Designing a minibinder against a Verrucomicrobiota phosphoglycolate phosphatase

The target is phosphoglycolate phosphatase from Verrucomicrobiota.

Target sequence: MPSLQAFIFDLDGTLIDSLADLAAAVNRMLVEHSYPERELAVFPEYIGDGVRQLVWRALPEYARTDEIIDNCLRDYQKHYADNWRDKTVVYDGMLETLSALRARGMKLGCISNKPHRFTTLCCEHFFPLGTFDFVFGQREHVERKPDPAGAIEAAALLNIDISACAYVGDSGIDMSFAKNSGMYGIGVSWGFRSVEELKEHGAKVIVDKPAELLEV

Starting binder: MMKLTPRQEKLYDKIFKLYINRGGKKLDEDFLEEYFDIDDLSDDDIEFLYFAMDKLNNGDFDFV

In silico complex, binder last:
Amino acid sequence: MPSLQAFIFDLDGTLIDSLADLAAAVNRMLVEHSYPERELAVFPEYIGDGVRQLVWRALPEYARTDEIIDNCLRDYQKHYADNWRDKTVVYDGMLETLSALRARGMKLGCISNKPHRFTTLCCEHFFPLGTFDFVFGQREHVERKPDPAGAIEAAALLNIDISACAYVGDSGIDMSFAKNSGMYGIGVSWGFRSVEELKEHGAKVIVDKPAELLEV
Amino acid sequence: MMKLTPRQEKLYDKIFKLYINRGGKKLDEDFLEEYFDIDDLSDDDIEFLYFAMDKLNNGDFDFV
Repeated sequence: MPSLQAFIFDLDGTLIDSLADLAAAVNRMLVEHSYPERELAVFPEYIGDGVRQLVWRALPEYARTDEIIDNCLRDYQKHYADNWRDKTVVYDGMLETLSALRARGMKLGCISNKPHRFTTLCCEHFFPLGTFDFVFGQREHVERKPDPAGAIEAAALLNIDISACAYVGDSGIDMSFAKNSGMYGIGVSWGFRSVEELKEHGAKVIVDKPAELLEV
Repeated sequence: MMKLTPRQEKLYDKIFKLYINRGGKKLDEDFLEEYFDIDDLSDDDIEFLYFAMDKLNNGDFDFV
């Protein structure tokens, strides 16, 4: 067990339960463009690989041209801009856990494949000011997870050895990101993807509730 | 897709948050005058803000 100095978190499916709001915005876009809606149950598989991929996955196969994806993505984002906080909540126990980690002197961060501006918006709204030492969403000139670019940037910003950082996420992409970066990968079982996927992608430990992060 | 300068990053972050927190209301010149100090803006800043307002009003959040 490494001596950890920082905990860095994914957002959707790890810190916040955003499934309903993401699904609603996608389905409003689909209906607006006269495409079939998707059942809520399929959306966990669509989320986590960036917003363009979310739209691509939700569209019927016959509609997956760059022109249609661009138009649909624009309209999806307008809908999500309207409803991003309608049903989204912080996972039970997370606020208390983050507060306790900070009280122990841990640095806290967020790295998400969600568009950067929506990532910062969500973190500012759902968490007390000062909770995170940094927040990185998807940015044009930085490769998204599972590429380690964002983690390298974070470790430099914190002036902490990357091996002293834990990455906490709910998907195989998150565990691959931790492995590629040299961070200690912690999988959470309450998010969007299965425990089996987390193990397959190299999770070092799997926790079932946020308070267990205090025992890592 | 544009790479923003550090100055443009700060301006965009501000205007994006204002746009969202005002419920996606259309941005116009009255908005710009109300929320930005025109005397602290260069011509390049103003040109960028008009460009950003057009993008936000059309739902294009991915240009950066």

All structures and outcomes here are computed rather than measured, so real binding may differ.

1. The first candidate makes the swap I20Y in the binder's first helix, and predicted binding is improved. Isoleucine rests against target A81, W84 and L121. Tyrosine keeps those contacts, reaches target F118 and adds a backbone hydrogen bond with W84. Nearby, binder K17 picks up target L121, Y19 picks up A81 and N21 gains a backbone hydrogen bond with R85, while binder F61 lets go of A81. The helix seems to settle better on this hydrophobic patch, and Y20 is carried forward.

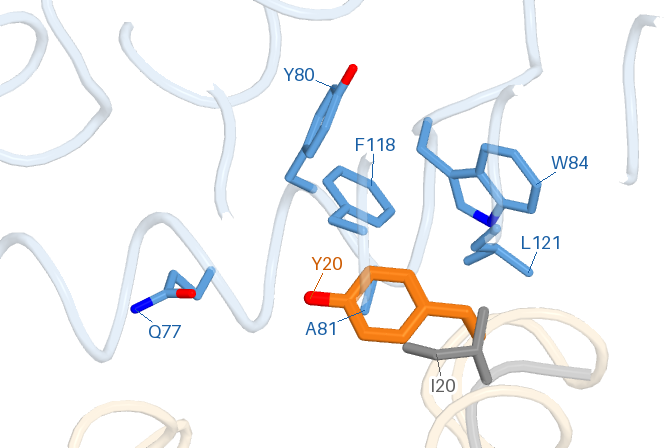
I20Y beside target A81, W84, F118 and L121, with the old side chain gray, the new one orange and target residues blue. Only one of the repeated predictions is pictured each time, with dashes for its possible hydrogen bonds; the text goes by what most predictions agree on, which may be fewer bonds.

2. Next come M1Y and Y20A together, with a positive predicted effect. At the binder's N-terminus, methionine lies against target E140, whereas the tyrosine ring covers both E140 and H141. Alanine at position 20 gives up target A81 and F118 but keeps W84, L121 and the backbone hydrogen bond, so that bond evidently needs no large side chain. Binder K17 loses target L121, and binder D62 ends up near the like charge of target E140. The gain cannot be assigned to either swap, and both go into the best design so far.

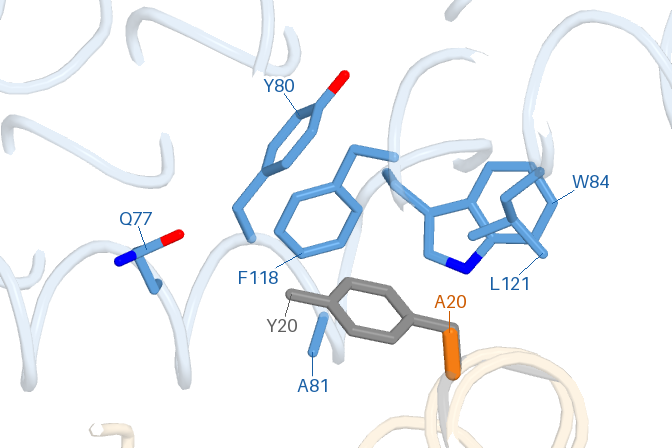
Y20A with target A81, W84, F118 and L121.

3. With Y19F in the first helix, predicted binding is reduced. Both rings sit against target A81, so the contacts do not explain the drop. The missing hydroxyl may suit the edge of the patch, where the target has charged residues. Y19 stays.

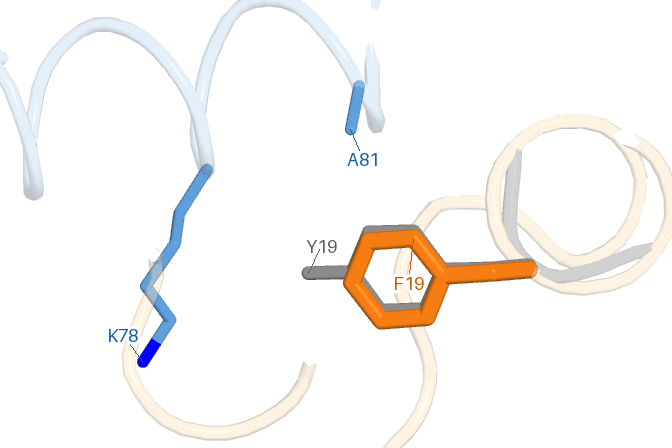
Y19F next to target K78 and A81.

4. L56E, in the binder's third helix, has a strongly negative predicted effect. The leucine only grazes target K78, and a glutamate might look like a good partner for that lysine, yet the complex can no longer be modelled with confidence. Possibly L56 helps hold the binder's own helices together, a job that a charged side chain does poorly. The leucine is kept.

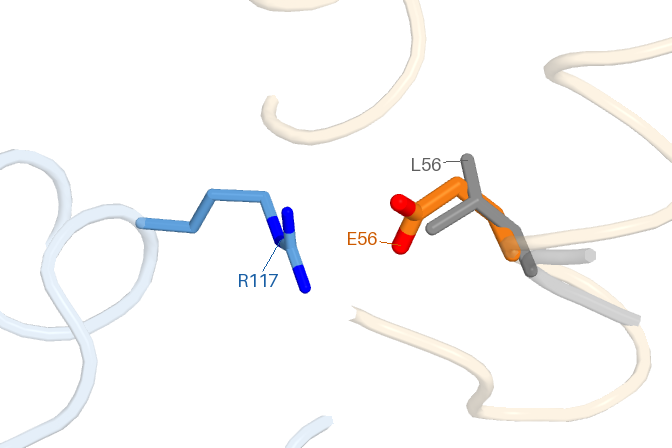
L56E shown with target R117.

5. This candidate pairs Y1E with F61Y, and predicted binding is sharply reduced. Glutamate at position 1 loses target H141 and puts a negative charge beside target E140. In the binder's C-terminal loop, tyrosine at position 61 meets target Q77 and F118 just as phenylalanine does. Charge repulsion and the lost ring are plausible causes, but the added hydroxyl at 61 could also contribute. Neither swap is retained.

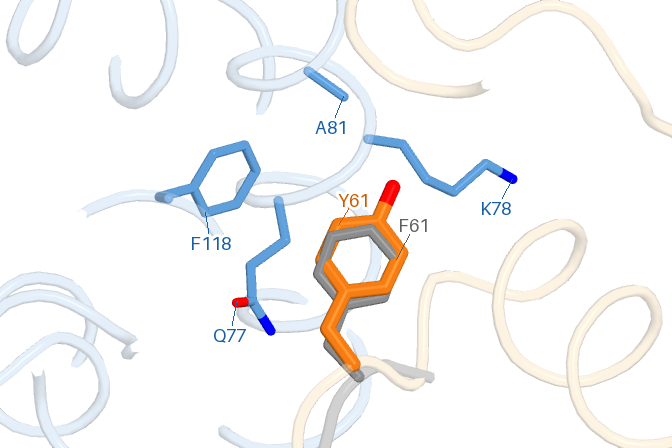
F61Y among target Q77, K78, A81 and F118.

6. For Y12Q plus D60E, the predicted effect is strongly negative. Y12, in the first helix, lies against target R117, the kind of flat, charged group that aromatic rings pair well with. D60, in the C-terminal loop, only brushes target R74. The candidate has no reliable binding mode, so its new contacts cannot be read. Losing the ring is the likelier problem, though the swaps are not tested apart, and both are dropped.

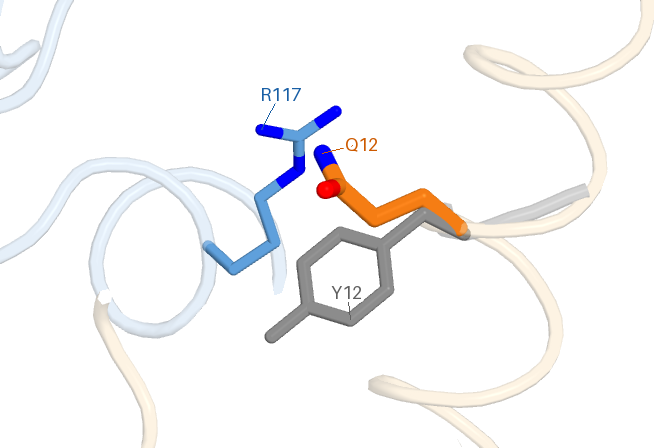
Y12Q near target R117, with the variant laid onto the earlier design's pose.

7. N58E in the third helix leaves predicted binding essentially unchanged. Asparagine and glutamate both make only glancing contact with target R74 and K78. No salt bridge forms, so opposite charge in the neighborhood appears to add little by itself. The best design so far keeps N58.

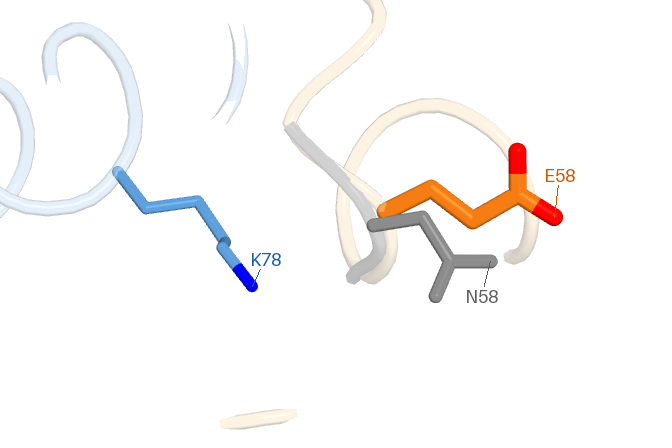
N58E near target K78.

8. After D62S in the C-terminal loop, predicted binding is reduced. Aspartate sits close to the like-charged target E140, and serine hardly reaches that residue. Removing the apparent repulsion ought to help, so the contacts do not account for this result. The aspartate may support the shape of the loop, and it stays.

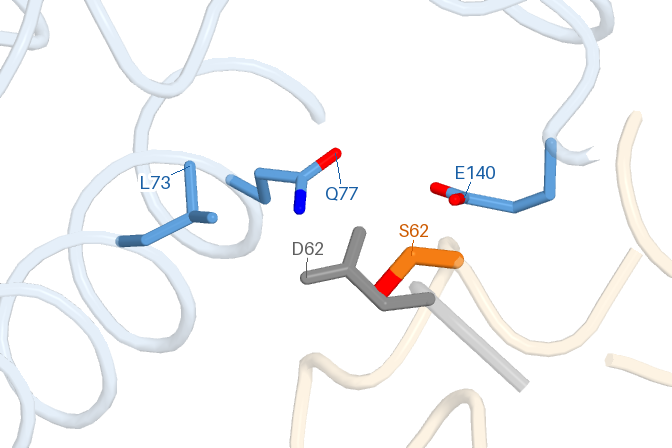
D62S with target L73, Q77 and E140.

9. Y19W has a positive predicted effect. Tyrosine touches target A81, while the larger indole spans both A81 and K78, probably lying along the lysine's hydrocarbon stem. The binder's last residue, V64, also gains a backbone-to-backbone hydrogen bond with target E140. Together with Y19F, this suggests that position 19 favors a broad ring with a polar group. W19 joins the best design so far.

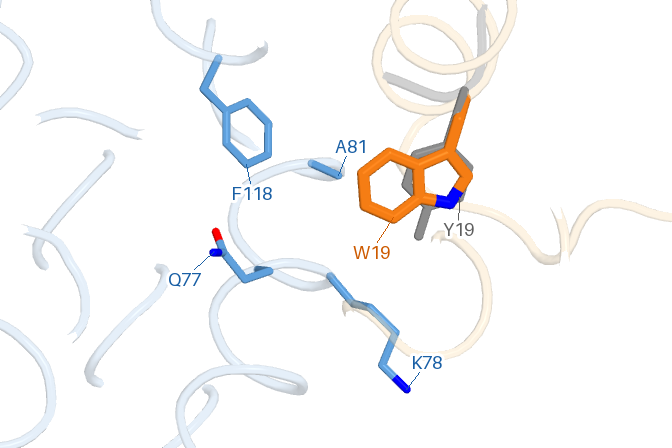
Y19W beside target Q77, K78, A81 and F118.

10. The next swap is N58V, and predicted binding is reduced. Valine skims target R74 and K78 much as asparagine does, and binder D13 now sits near the like charge of target E124. Since glutamate is tolerated here, the position may simply prefer a polar side chain to a branched hydrophobic one. N58 remains.

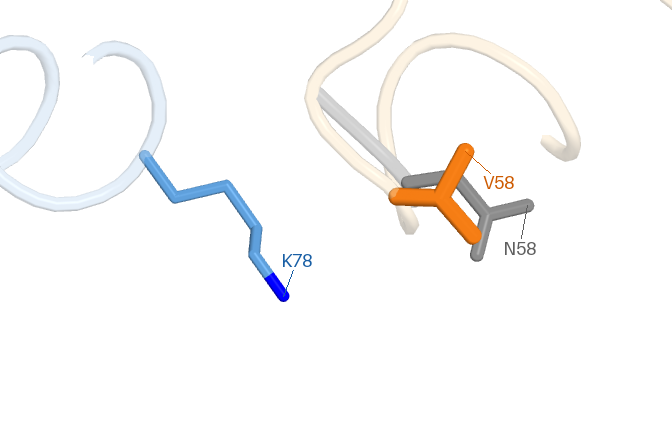
N58V near target K78.

11. Combining D13W and F16V in the first helix reduces predicted binding severely. Before the swaps, D13 forms a salt bridge with target R117, and F16 lies against target R117 and F118. Afterwards, the binder cannot be placed with any confidence. Removing the acid and shrinking the ring probably strips away much of the hold around R117, but the share of each is unknown. Both are discarded.

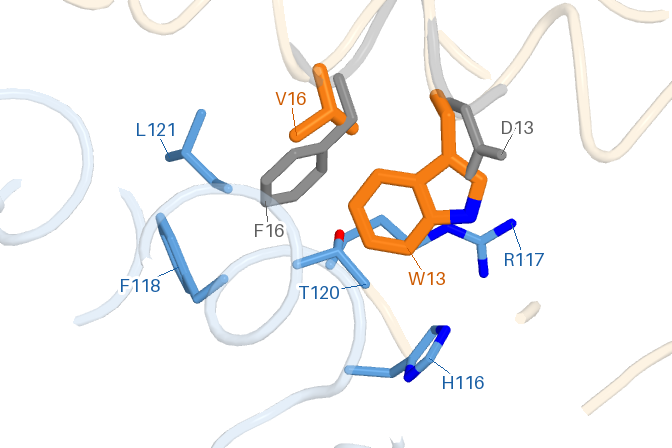
D13W and F16V near target R117, F118 and L121, with the variant laid onto the earlier design's pose.

12. D13N with N21Y gives a large negative predicted effect. Asparagine at 13 turns the salt bridge with target R117 into a hydrogen bond. Tyrosine at 21 gives up asparagine's hydrogen bonds with target R85, instead resting on target W84, R85 and L121 and hydrogen bonding to H125. The backbone bonds from binder A20 to target W84 and from binder V64 to target E140 disappear, and binder D62 moves away from E140. The ring's new contacts apparently fail to repay these losses, though neither swap can be blamed alone. D13 and N21 stay.

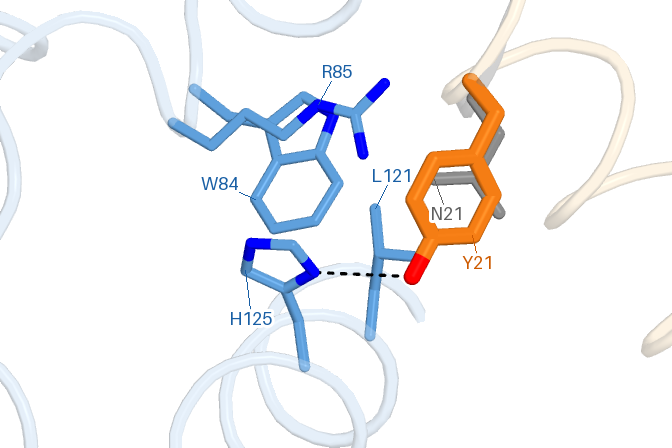
N21Y among target W84, R85, L121 and H125.

13. A20I brings back the starting residue, and predicted binding is greatly reduced. Alanine touches target L121 and makes the backbone hydrogen bond with W84. Isoleucine contacts target A81, W84, F118 and L121 but lacks that bond. Binder F16 gains target L121, while D13 loses its salt bridge with R117 and N21 loses its bonds with R85. Size alone is an unlikely cause, because tyrosine fits here in the first candidate. Branching next to the backbone may instead shift the helix away from its polar partners. A20 is kept.

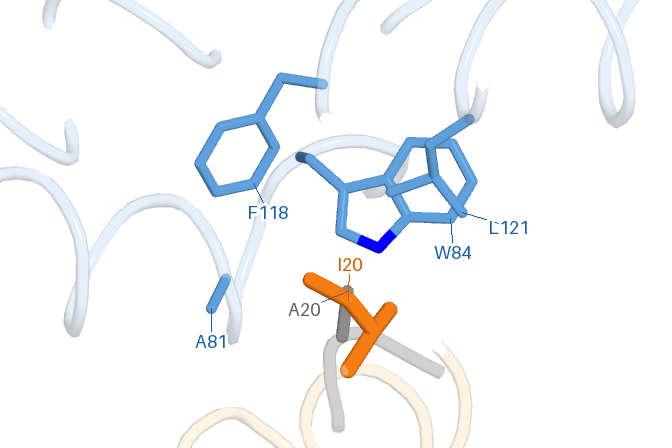
A20I with target A81, W84, F118 and L121.

14. When A20V is paired with N21K, the predicted effect is negative. Valine rests on target W84 and L121 without alanine's backbone hydrogen bond. Lysine at 21 finds no stable partner, so the bonds with target R85 are gone, and a positive side chain is a poor match for an arginine anyway. Either change could be costly, and neither is adopted.

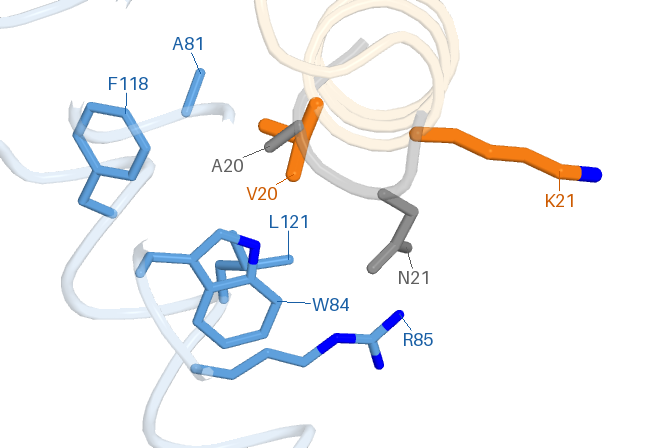
A20V and N21K near target W84, R85 and L121.

15. A20V on its own lowers predicted binding heavily. Valine again meets target W84 and L121 and loses the backbone bond, and binder N21 loses its hold on target R85 even though it is unchanged. This echoes isoleucine and supports the idea that beta-branched residues fit badly here. The contacts do not show why the drop is larger than with N21K included. Alanine stays.

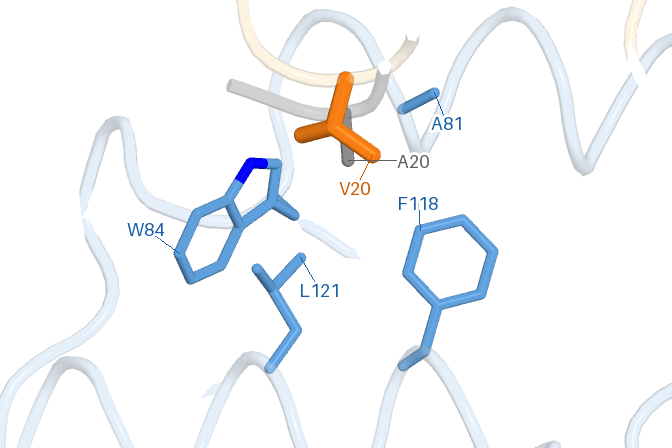
A20V with target A81, W84, F118 and L121.

16. For Y1K, the predicted effect is strongly negative. Lysine forms a salt bridge with target E140 but loses tyrosine's contact with H141. Binder V64 also loses its backbone bond with E140, and binder D62 moves away from that residue. An exposed salt bridge is often worth little, and the ring probably does more by covering this target loop and steadying the binder's two ends against it. Y1 is retained.

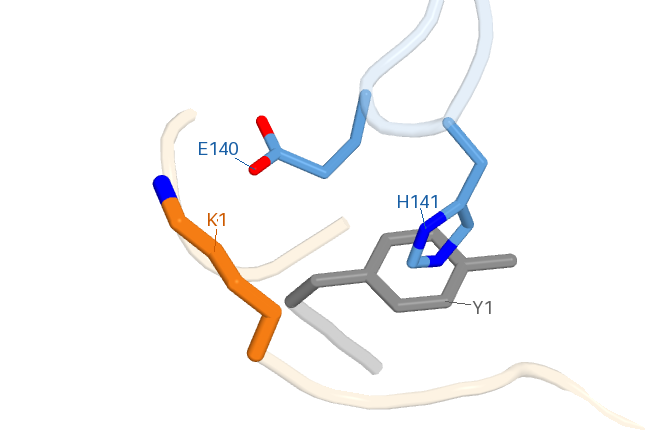
Y1K beside target E140 and H141.

17. With D13G, predicted binding is reduced. The salt bridge with target R117 vanishes, leaving glycine only marginally in contact. This single swap supports a real contribution from the aspartate, although glycine's tendency to loosen helices may add to the loss. D13 stays.

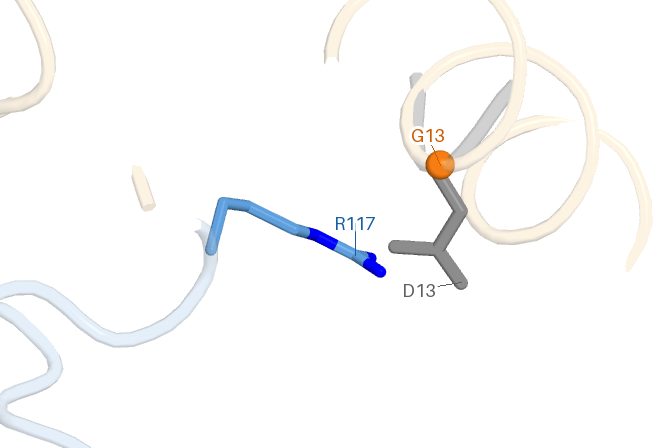
D13G next to target R117.

18. F61L, in the C-terminal loop, improves predicted binding. Leucine keeps phenylalanine's contacts with target Q77 and F118, and binder F16 now reaches target L121. The smaller, more flexible side chain may let the neighboring hydrophobic groups fit together more closely. This candidate becomes the best design so far.

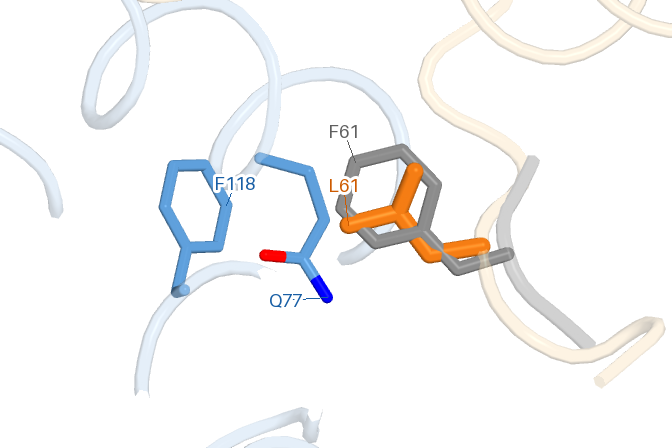
F61L with target Q77 and F118.

The best design overall carries M1Y, Y19W, I20A and F61L relative to the start. Its predicted binding is greatly improved, and its interface is modelled with confidence.

Final binder: YMKLTPRQEKLYDKIFKLWANRGGKKLDEDFLEEYFDIDDLSDDDIEFLYFAMDKLNNGDLDFV

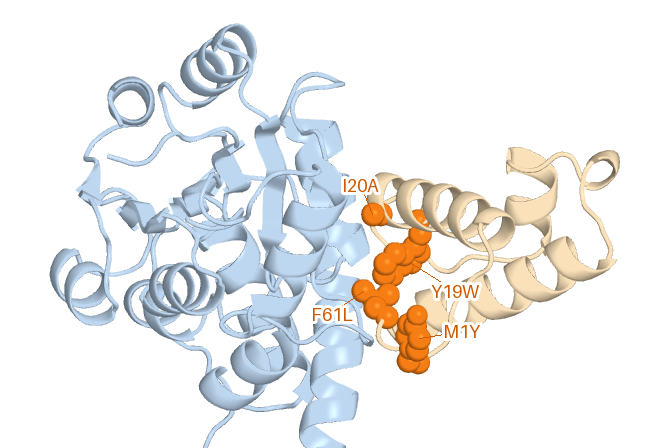
The whole final complex, with the target pale blue, the binder pale orange and the side chains that differ from the start as orange spheres.

The predictions favor a binder whose first helix carries most of the interface. Target R117 is met by acids at binder positions 9 and 13 and aromatic rings at 12 and 16, while binder K17 pairs with target E124. The target surface formed by Q77, K78, A81, F118 and L121 suits tryptophan at 19 and leucine at 61, alongside F16. Alanine at 20 and asparagine at 21 allow hydrogen bonds with target W84 and R85. At the target's E140 and H141 loop, the preference is for tyrosine at 1, accompanied by a backbone bond from binder V64.

The same predictions argue against beta-branched residues at 20, a charge in place of the ring at 1, and removing the acid at 13. They also favor keeping L56, D62 and a polar residue at 58, although these offer little obvious attraction to the target. Extra hydrophobic contact or a new salt bridge tends to lose out when it costs the existing hydrogen bonds.